# Substitutions in a minibinder against an NlpC/P60 domain-containing protein

The target, an Actinomycetes NlpC/P60 domain-containing protein or possibly one domain of it: MVHIRGAVVAAVWAAVLAGPGAGPAAAAPLSAPGRGGPRTVLPAVRPLGDRLEPAIRYAMAHLGDPFAIGGAGPRRWDCSGLVQQAYRRAGVRLPRIAADQYRATKRIPRRSLRRGDLVFWSGNGRASGVHHVAVYLGGERYIEAPRPGFKVRVSAFSRYRPNLYGRVG

The starting minibinder, of 78 residues: MKFKKVKFKSVLIRQLTDDKFHVLLELDDGTVIDVTATLEPSDDDPASSFTAVAEDGTRIRFRGFDAALGKASEVFIA

Modelled complex:
């Protein structure tokens, strides 16, 4: 009797990804018809962020990269440069300037935020006052290139709450 | 030292190194501040806000900083 051990999990990243939240579809009863009885483990709504997961993966891969004024990669970033390049990985072209990124989104209320949406900071509550942008991760957390002296990081609303919210259509 | 908001016609901030910046600031009265300034980091600053210190000790704080443009909507000096 031959004992064969395939030691190499070539799909290390895939196995990690089976990380599972996404696990092989096993958990995905498909289209969510909305809330109902016990079978409504089906979420009422699929996050729009599923199509934006490549953007989130890109941004997360750059955790710890330094902030730089005018930074648009590959390893130094300002807020809107990081968002622009991250969204490009999901096939979405965004403008370079944070205020224009907001103008390029559909406005949404905070309660509608989903993973992959954009969160913005505006000094006057309008597009013209937008000076910062980040990618929403869910759970009142976001990934940002914050400011000089800091690095790409995950932050929470409790640290600094955004006041404008946008969804790429 | 108390920060005093200044009225300005224009500001341009360029990063020279990880902690040094060139600041070109033209005040409304025509005064031009053209300095190299060193980052003064703070965890308590809001997003898009930071302070730098010129060689003469003058502290310049930027708020509403748009890094892609190298501009700020408010400037304070101490």
């Amino acid at each position: 009797m031959v004992h064969i051990r395939g030691a190499v999990v070539a799909a290390v990243w895939a196995a990690v990804l089976a990380g599972p939240g996404a696990g092989p579809a096993a958990a995905a009863p498909l289209s969510a018809p909305g809330r109902g009885g016990p079978r409504t483990v089906l979420p009422a709504v699929r996050p729009l962020g599923d199509r934006l997961e490549p953007a989130i993966r890109y941004a997360m891969a750059h955790l710890g990269d330094p902030f730089a004024i005018g930074g648009a990669g590959p390893r130094r970033w300002d807020c809107s440069g990081l968002v622009q390049q991250a969204y490009r990985r999901a096939g979405v072209r965004l403008p370079r300037i944070a205020a224009d990124q907001y103008r390029a989104t559909k406005r949404i209320p905070r309660r509608s935020l989903r993973r992959g949406d954009l969160v913005f900071w505006s000094g006057n509550g309008r597009a013209s006052g937008v000076h910062h942008v980040a990618v929403y991760l869910g759970g009142e957390r976001y990934i940002e290139a914050p400011r000089p002296g800091f690095k790409v990081r995950v932050s929470a609303f409790s640290r600094y709450r955004p006041n404008l919210y946008g969804r790429v259509g | 030292m108390k920060f005093k908001k200044v009225k300005f016609k224009s500001v341009l901030i360029r990063q020279l190194t990880d902690d040094k910046f060139h600041v070109l600031l033209e005040l409304d009265d025509g005064t031009v501040i053209d300095v190299t300034a060193t980052l003064e980091p703070s965890d308590d600053d809001p997003a898009s806000s930071f302070t730098a210190v010129a060689e003469d000790g003058t502290r310049i704080r930027f708020r509403g900083f748009d890094a892609a443009l190298g501009k700020a909507s408010e400037v304070f000096i101490a």

The site consists mostly of target loops. Binder Q15, F21, F65 and A67 gather around target I69, while binder F21, L39 and F50 rest on target P148. The binder loop spanning P46 to S48 meets target H131, H132 and Y160, and binder D18 and D43 form salt bridges with target R76 and R159, respectively.

All structures and outcomes here are computed predictions, plausible but untested by experiment. Each variant is made from and compared with the parent, the best design up to that point.

## A47P + K71R

A47P + K71R leaves computed binding about the same, and neither substitution is kept. In the binder loop, proline retains alanine's contact with target H132 and adds target Y160, while the backbone of binder D45 gains a hydrogen bond to target R147. Position 71, in strand 6, has no stable target contact as lysine or arginine. The added contacts bring no evident benefit.

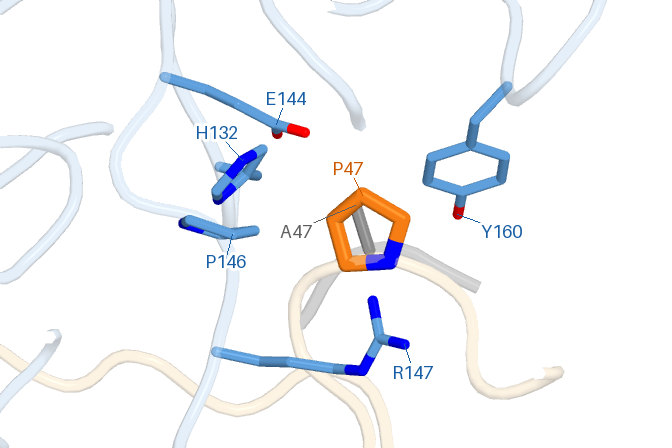
Binder A47P, with the old side chain gray, the new one orange, and target residues including H132, R147 and Y160 blue. Throughout, dashed lines are the polar contacts of just the one model drawn; the text follows the consensus of the predictions, so the two can differ.

## Q15N + L39H

With Q15N + L39H, the modelled interface deteriorates and the parent stays. The shorter asparagine in strand 1 preserves glutamine's contacts with target A68 and I69. In strand 3, histidine still lies against target P148, adding a hydrogen bond to its backbone and contact with target G149. However, the binder shifts and its S48 loses a hydrogen bond to the target H131 backbone. Either substitution could be responsible.

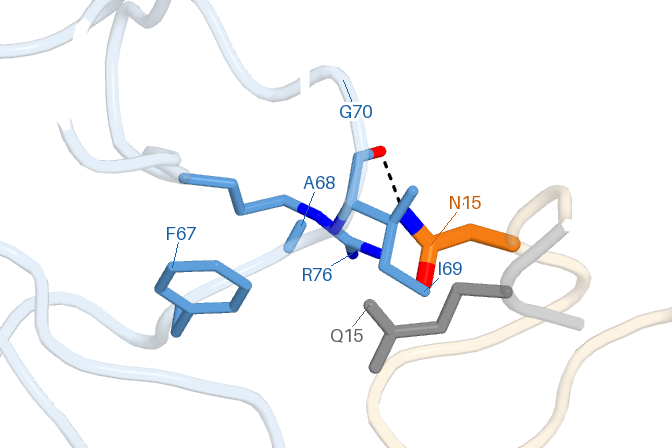
Binder Q15N beside target A68, I69 and R76.

## G64D + A67L

G64D + A67L comes out behind in the prediction and is dropped. In the parent, loop residue G64 grazes target H131, and A67 fits against target F67, I69 and D78 while forming a backbone hydrogen bond with target G70. The variant cannot be placed reliably, so its contacts are unknown. Leucine may crowd the alanine's niche, or losing glycine may strain the loop.

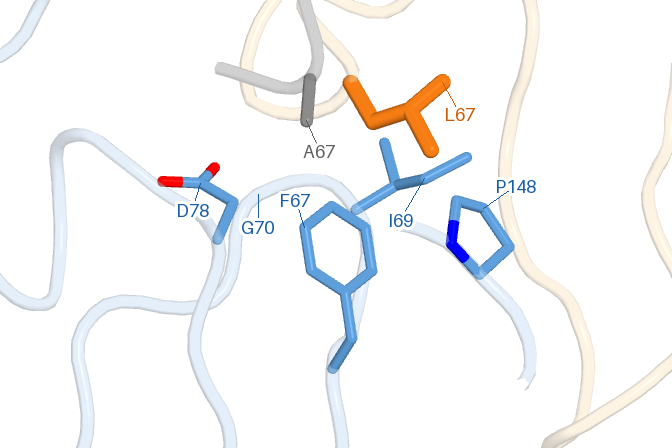
Binder A67L, laid onto the parent's pose, with target F67, I69, G70 and D78.

## S48D + G70S

The prediction for S48D + G70S is level with the parent, which is retained. Aspartate gives up serine's hydrogen bonds to target H131 and H132 and leans on target Y160 instead. Binder position 70, in strand 6, loses a faint contact with target I69. Binder D66 now meets target H131, but binder A67 loses its bond to target G70. The S48 hydrogen bonds therefore appear replaceable.

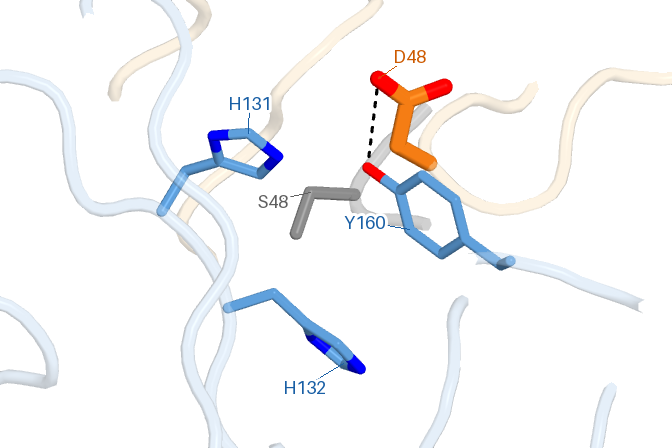
Binder S48D with target H131, H132 and Y160.

## S42T + A67D

S42T + A67D makes little difference to computed binding and is not carried forward. Binder position 42 loses its backbone hydrogen bond to target R147. Binder D67 loses contact with target I69 and brings a negative charge near target D78, but bonds to the target C79 backbone, perhaps offsetting the repulsion. The binder also shifts, and its A68 no longer bonds to target D78.

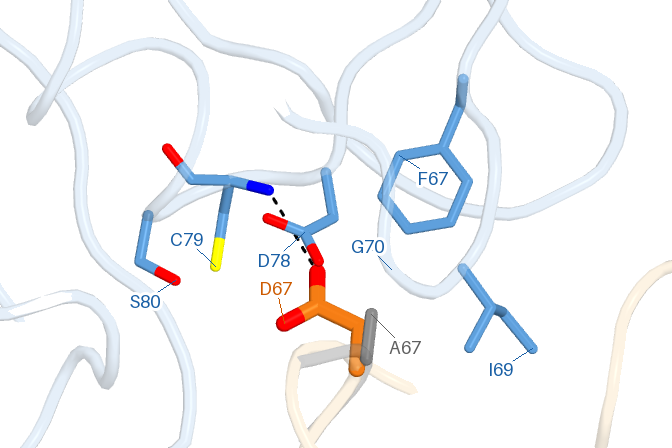
Binder A67D among target F67, G70, D78 and C79.

## S42D + A47L

With S42D + A47L, the modelled interaction gets stronger, and this variant becomes the parent. Where alanine touches only target H132, leucine spans target W121, H132 and Y160. Aspartate at binder position 42 loses the backbone hydrogen bond to target R147 and merely brushes that residue and target F150. Nonpolar coverage of the aromatic patch is the likelier explanation, although the substitutions are not tested separately.

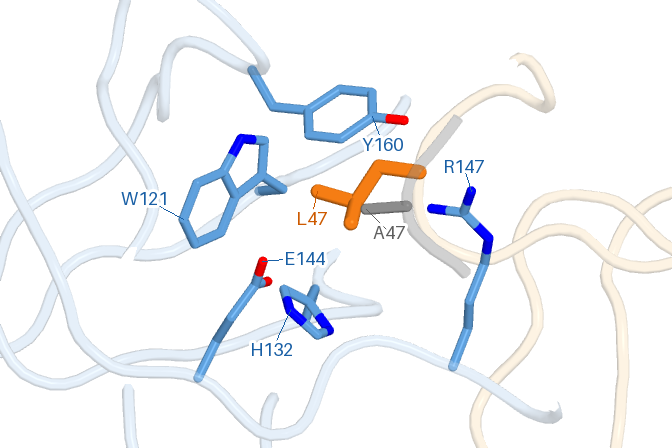
Binder A47L with target W121, H132 and Y160, the old binder laid onto the new pose.

## L12E + L47P

L12E + L47P sends computed binding down, so the parent stands. Proline keeps contact with target Y160 but loses leucine's reach to target W121 and H132, although binder F65 picks up target F67. Position 12, in strand 1, makes no lasting target contact in either form. Uncovering the aromatic patch may be costly, and glutamate might also unsettle the binder's fold.

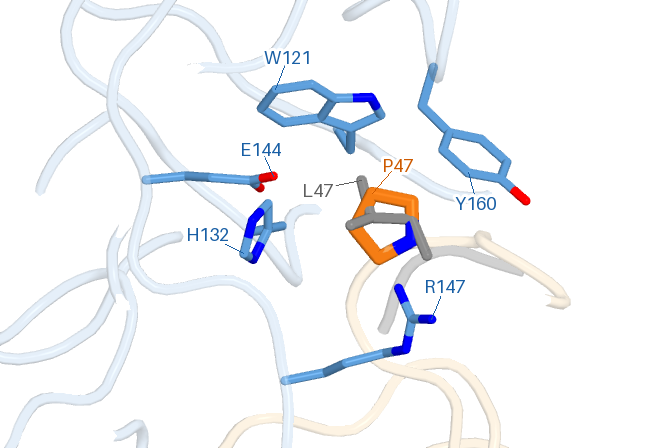
Binder L47P near target W121, H132 and Y160.

## L24M + P41D + D56P

The L24M + P41D + D56P variant is less likely to bind, by the model, and is set aside. None of these positions, one in strand 2 and the others in loops, engages the target consistently before or after. The binder moves, its D45 backbone bonding to target R147 and its F65 touching target F67. These contacts do not explain the decline.

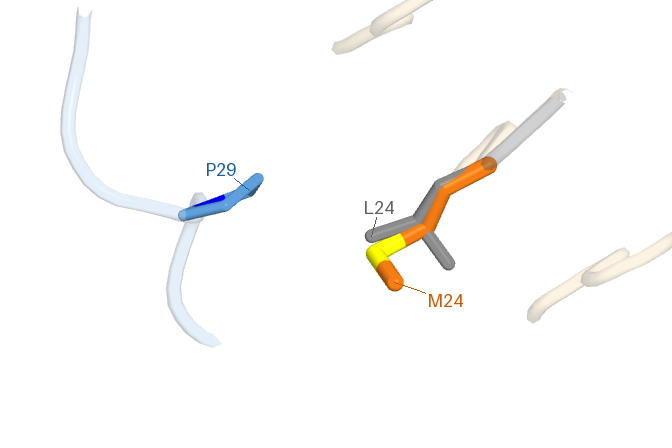
Binder L24M and target P29, with the old binder superposed on the new pose.

## Q15M + T31V

For Q15M + T31V, computed binding goes down sharply, and the parent is kept. Binder Q15 lies against target A68 and I69 and hydrogen-bonds to the latter's backbone, whereas T31, in strand 3, has no regular target partner. The model finds no dependable arrangement for the variant. Methionine lacks glutamine's amide, so losing that bond is a plausible cause, though T31V may contribute.

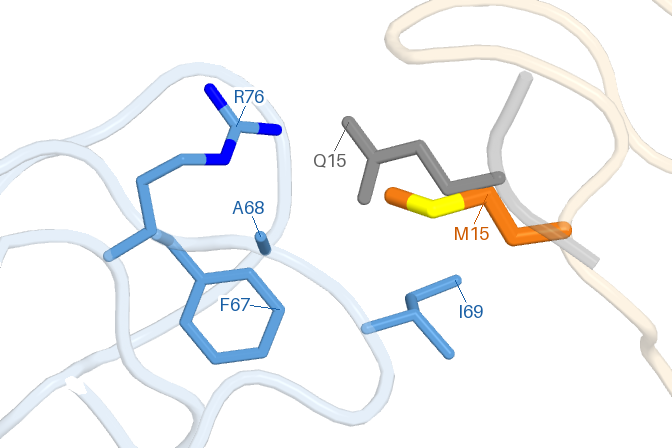
Binder Q15M alongside target F67, A68, I69 and R76.

## T58R + A68S + L69S

T58R + A68S + L69S weakens the modelled interaction and is not adopted. Binder position 68 trades its backbone hydrogen bond to target D78 for a bond to target S80 and contact with target I97. Binder S69 loses leucine's hold on that isoleucine, and position 58, in strand 5, remains unengaged. As the pose changes, binder L47, S48 and A67 lose interactions with target H132, H131 and G70, respectively. A small polar serine may be a poor replacement for leucine against a nonpolar side chain.

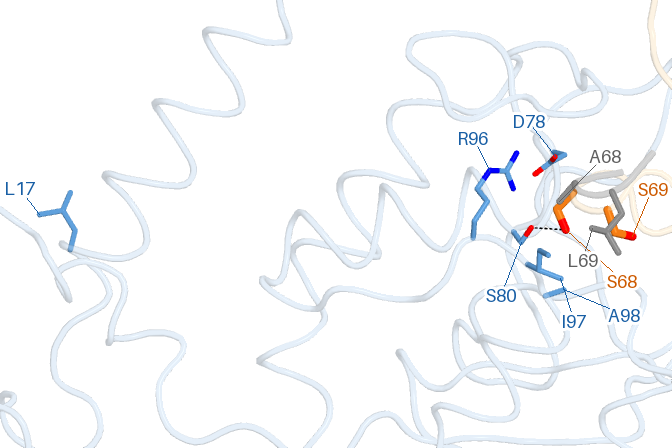
Binder A68S + L69S with target D78, S80, R96 and I97.

## D44P + A67E

After D44P + A67E, the modelled interface deteriorates, leaving the parent in place. Loop position 44 gains only a glancing contact with target R147. Binder E67 keeps the backbone bond to target G70, exchanges target F67 for C79, and puts its charge near target D78. The binder shifts, gaining contact with target R96 but losing its D45 bond to target Y160 and its F65 contact with target P148. Since aspartate at 67 is tolerated in an earlier variant, charge alone seems insufficient; glutamate's length or the proline may matter.

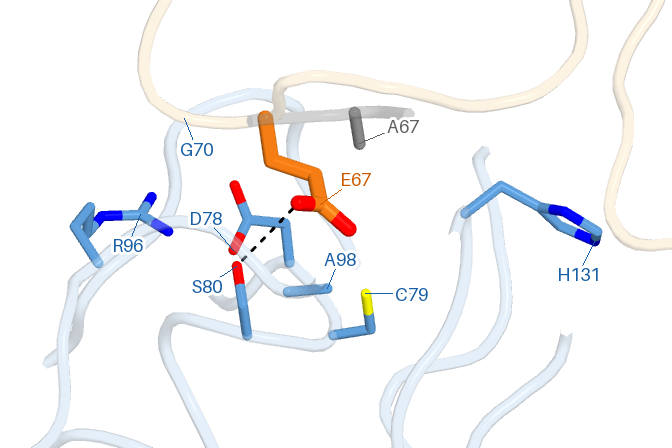
Binder A67E beside target G70, D78, C79 and R96.

## V32E + A68H + L69Y

V32E + A68H + L69Y falls far behind in the prediction and is discarded. In the parent, the A68 backbone bonds to target D78, L69 rests on target I97, and V32, in strand 3, has no persistent target contact. No trustworthy pose emerges for the variant. Adjacent rings may be too bulky here, or glutamate may disturb the strand.

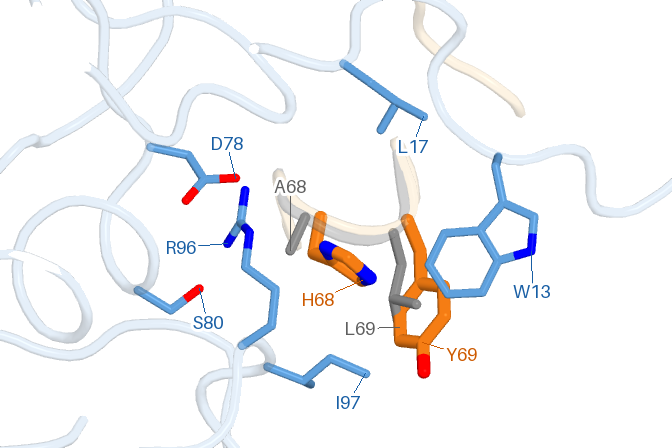
Binder A68H + L69Y near target W13, D78, R96 and I97.

## L12W + L24W + T58W

With L12W + L24W + T58W, computed binding goes down and the parent is unchanged. These strand positions have no stable target contacts in the parent. In the shifted variant, only W58 reaches the target, lightly, at I4. The large rings add almost no interface and may disrupt the binder's own packing.

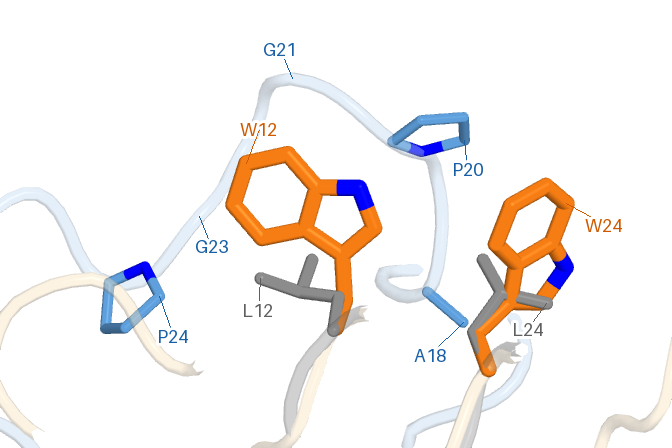
Binder L12W + L24W with target A18, P20 and P24, the old binder overlaid on the new pose.

## L12V + H22R + F50I

L12V + H22R + F50I is far less likely to bind, by the model, and is not kept. Of the original residues, only F50, in strand 4, consistently touches the target, at P148. The variant's placement is uncertain. Aromatic rings pack well against proline, so isoleucine may remove a useful surface, but the substitutions in strands 1 and 2 could also alter the fold.

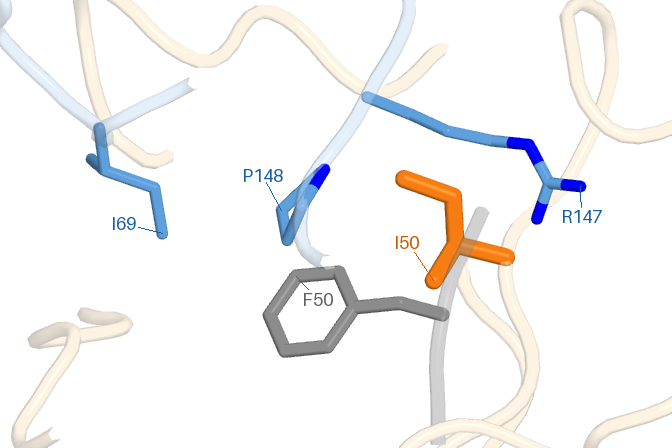
Binder F50I with target I69, R147 and P148.

## L47P + S48G

L47P + S48G improves the modelled interface, and both substitutions enter the parent. Here proline retains leucine's contacts with target W121, H132 and Y160. Glycine gives up serine's hydrogen bond to target H131 and scarcely meets it. In the adjusted pose, binder D45 touches and bonds to target R147 and binder P46 meets target Y160, while binder F65 leaves target P148. Neither earlier P47 variant reaches target W121, suggesting that a flexible neighbour helps the rigid proline settle onto the whole patch.

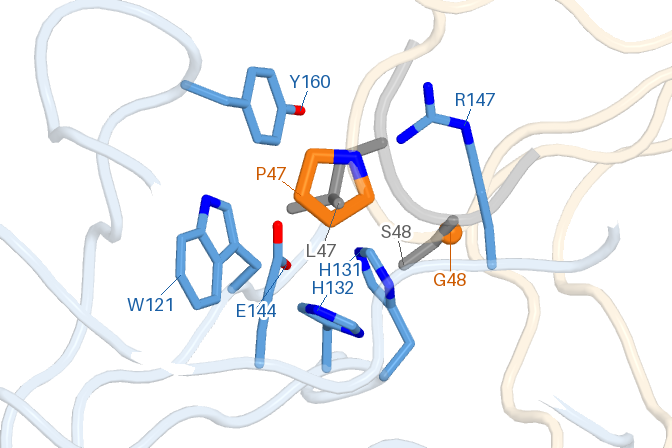
Binder L47P + S48G among target W121, H131, H132, R147 and Y160.

## D18E + F65L

Under D18E + F65L, computed binding holds roughly steady, and the parent remains. The longer glutamate loses the salt bridge to target R76 and only skims target P66. Leucine keeps phenylalanine's contact with target I69 and adds target P148. The binder shifts so that its I13 and F50 meet target I69, while its Q15 stops packing there and its D66 leaves target H131. The gains and losses may cancel.

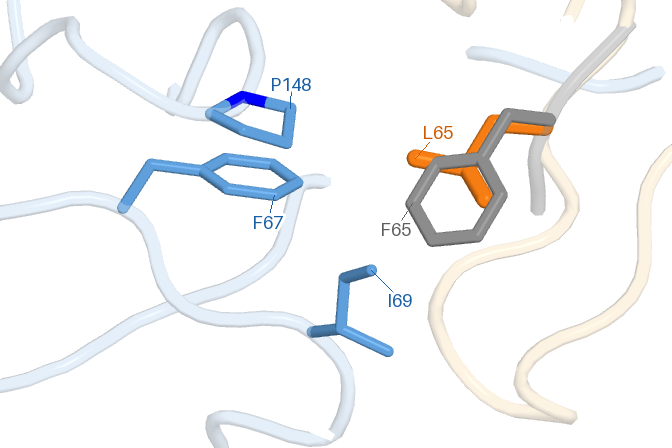
Binder F65L with target F67, I69 and P148, the old binder laid onto the new pose.

## S49D + G64Y + D66L

S49D + G64Y + D66L comes out ahead in the prediction and becomes the parent. Tyrosine lies against target G123 and H131, where glycine hardly reaches the histidine. Leucine preserves aspartate's contact with target H131 using a nonpolar side chain. Position 49, in strand 4, stays in marginal contact with target R147. The pose shifts, with binder I13 gaining and binder A67 losing target I69. Fuller coverage of target H131 plausibly helps, though no substitution is isolated.

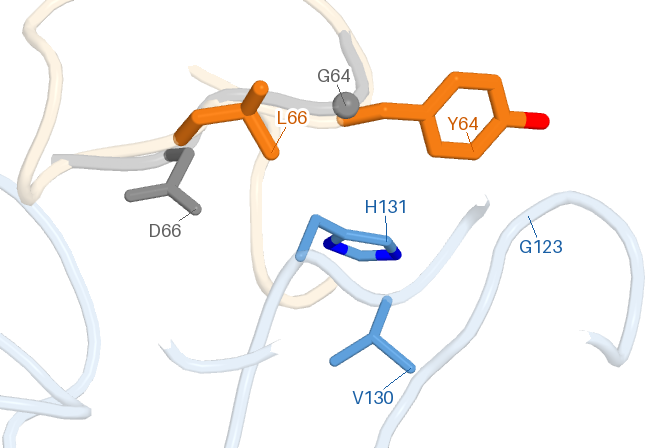
Binder G64Y + D66L with target G123, V130 and H131, the old binder superposed on the new pose.

## The final design

The best design overall carries S42D + A47P + S48G + S49D + G64Y + D66L. It comes out far ahead of the start in the prediction, and its interface is modelled with confidence.

Its sequence: MKFKKVKFKSVLIRQLTDDKFHVLLELDDGTVIDVTATLEPDDDDPPGDFTAVAEDGTRIRFRYFLAALGKASEVFIA

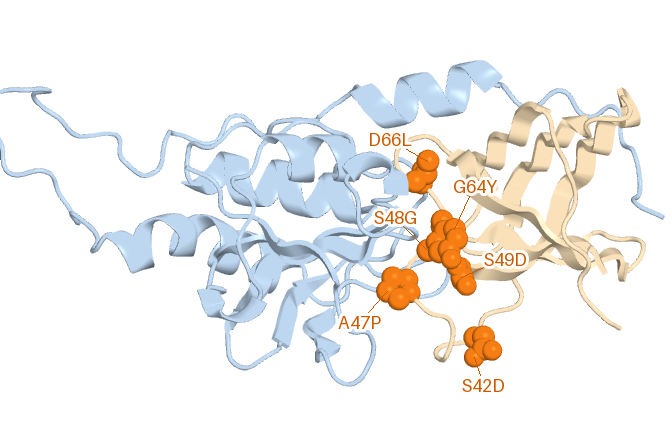
The final complex, with the target pale blue, the binder pale orange and side chains that differ from the start as orange spheres.

## What the predictions favor

The predictions favor nonpolar coverage of the target's aromatic residues. Binder position 47 does best when it spans target W121, H132 and Y160, as leucine or as proline followed by glycine. Tyrosine at 64 and leucine at 66 appear to suit target H131, whereas hydrogen bonds from binder S48 seem dispensable.

In the final model, hydrophobic binder residues I13, F21, L39, F50 and F65 cover target I69 and P148, and binder L69 covers target I97. The binder's Q15 bonds to the target I69 backbone, and its small A67 and A68 make backbone bonds to target G70 and D78. Acidic binder D43 pairs with target R147, R153 and R159, and binder D18 with target R76, although D43 is never varied and the D18 bridge appears replaceable.

The predictions disfavor variants with long or bulky side chains at binder positions 67 and 68, replacements of binder Q15, F50 or L69, or tryptophans on strand positions outside the interface. Because every variant combines substitutions, these preferences for individual positions remain inferences.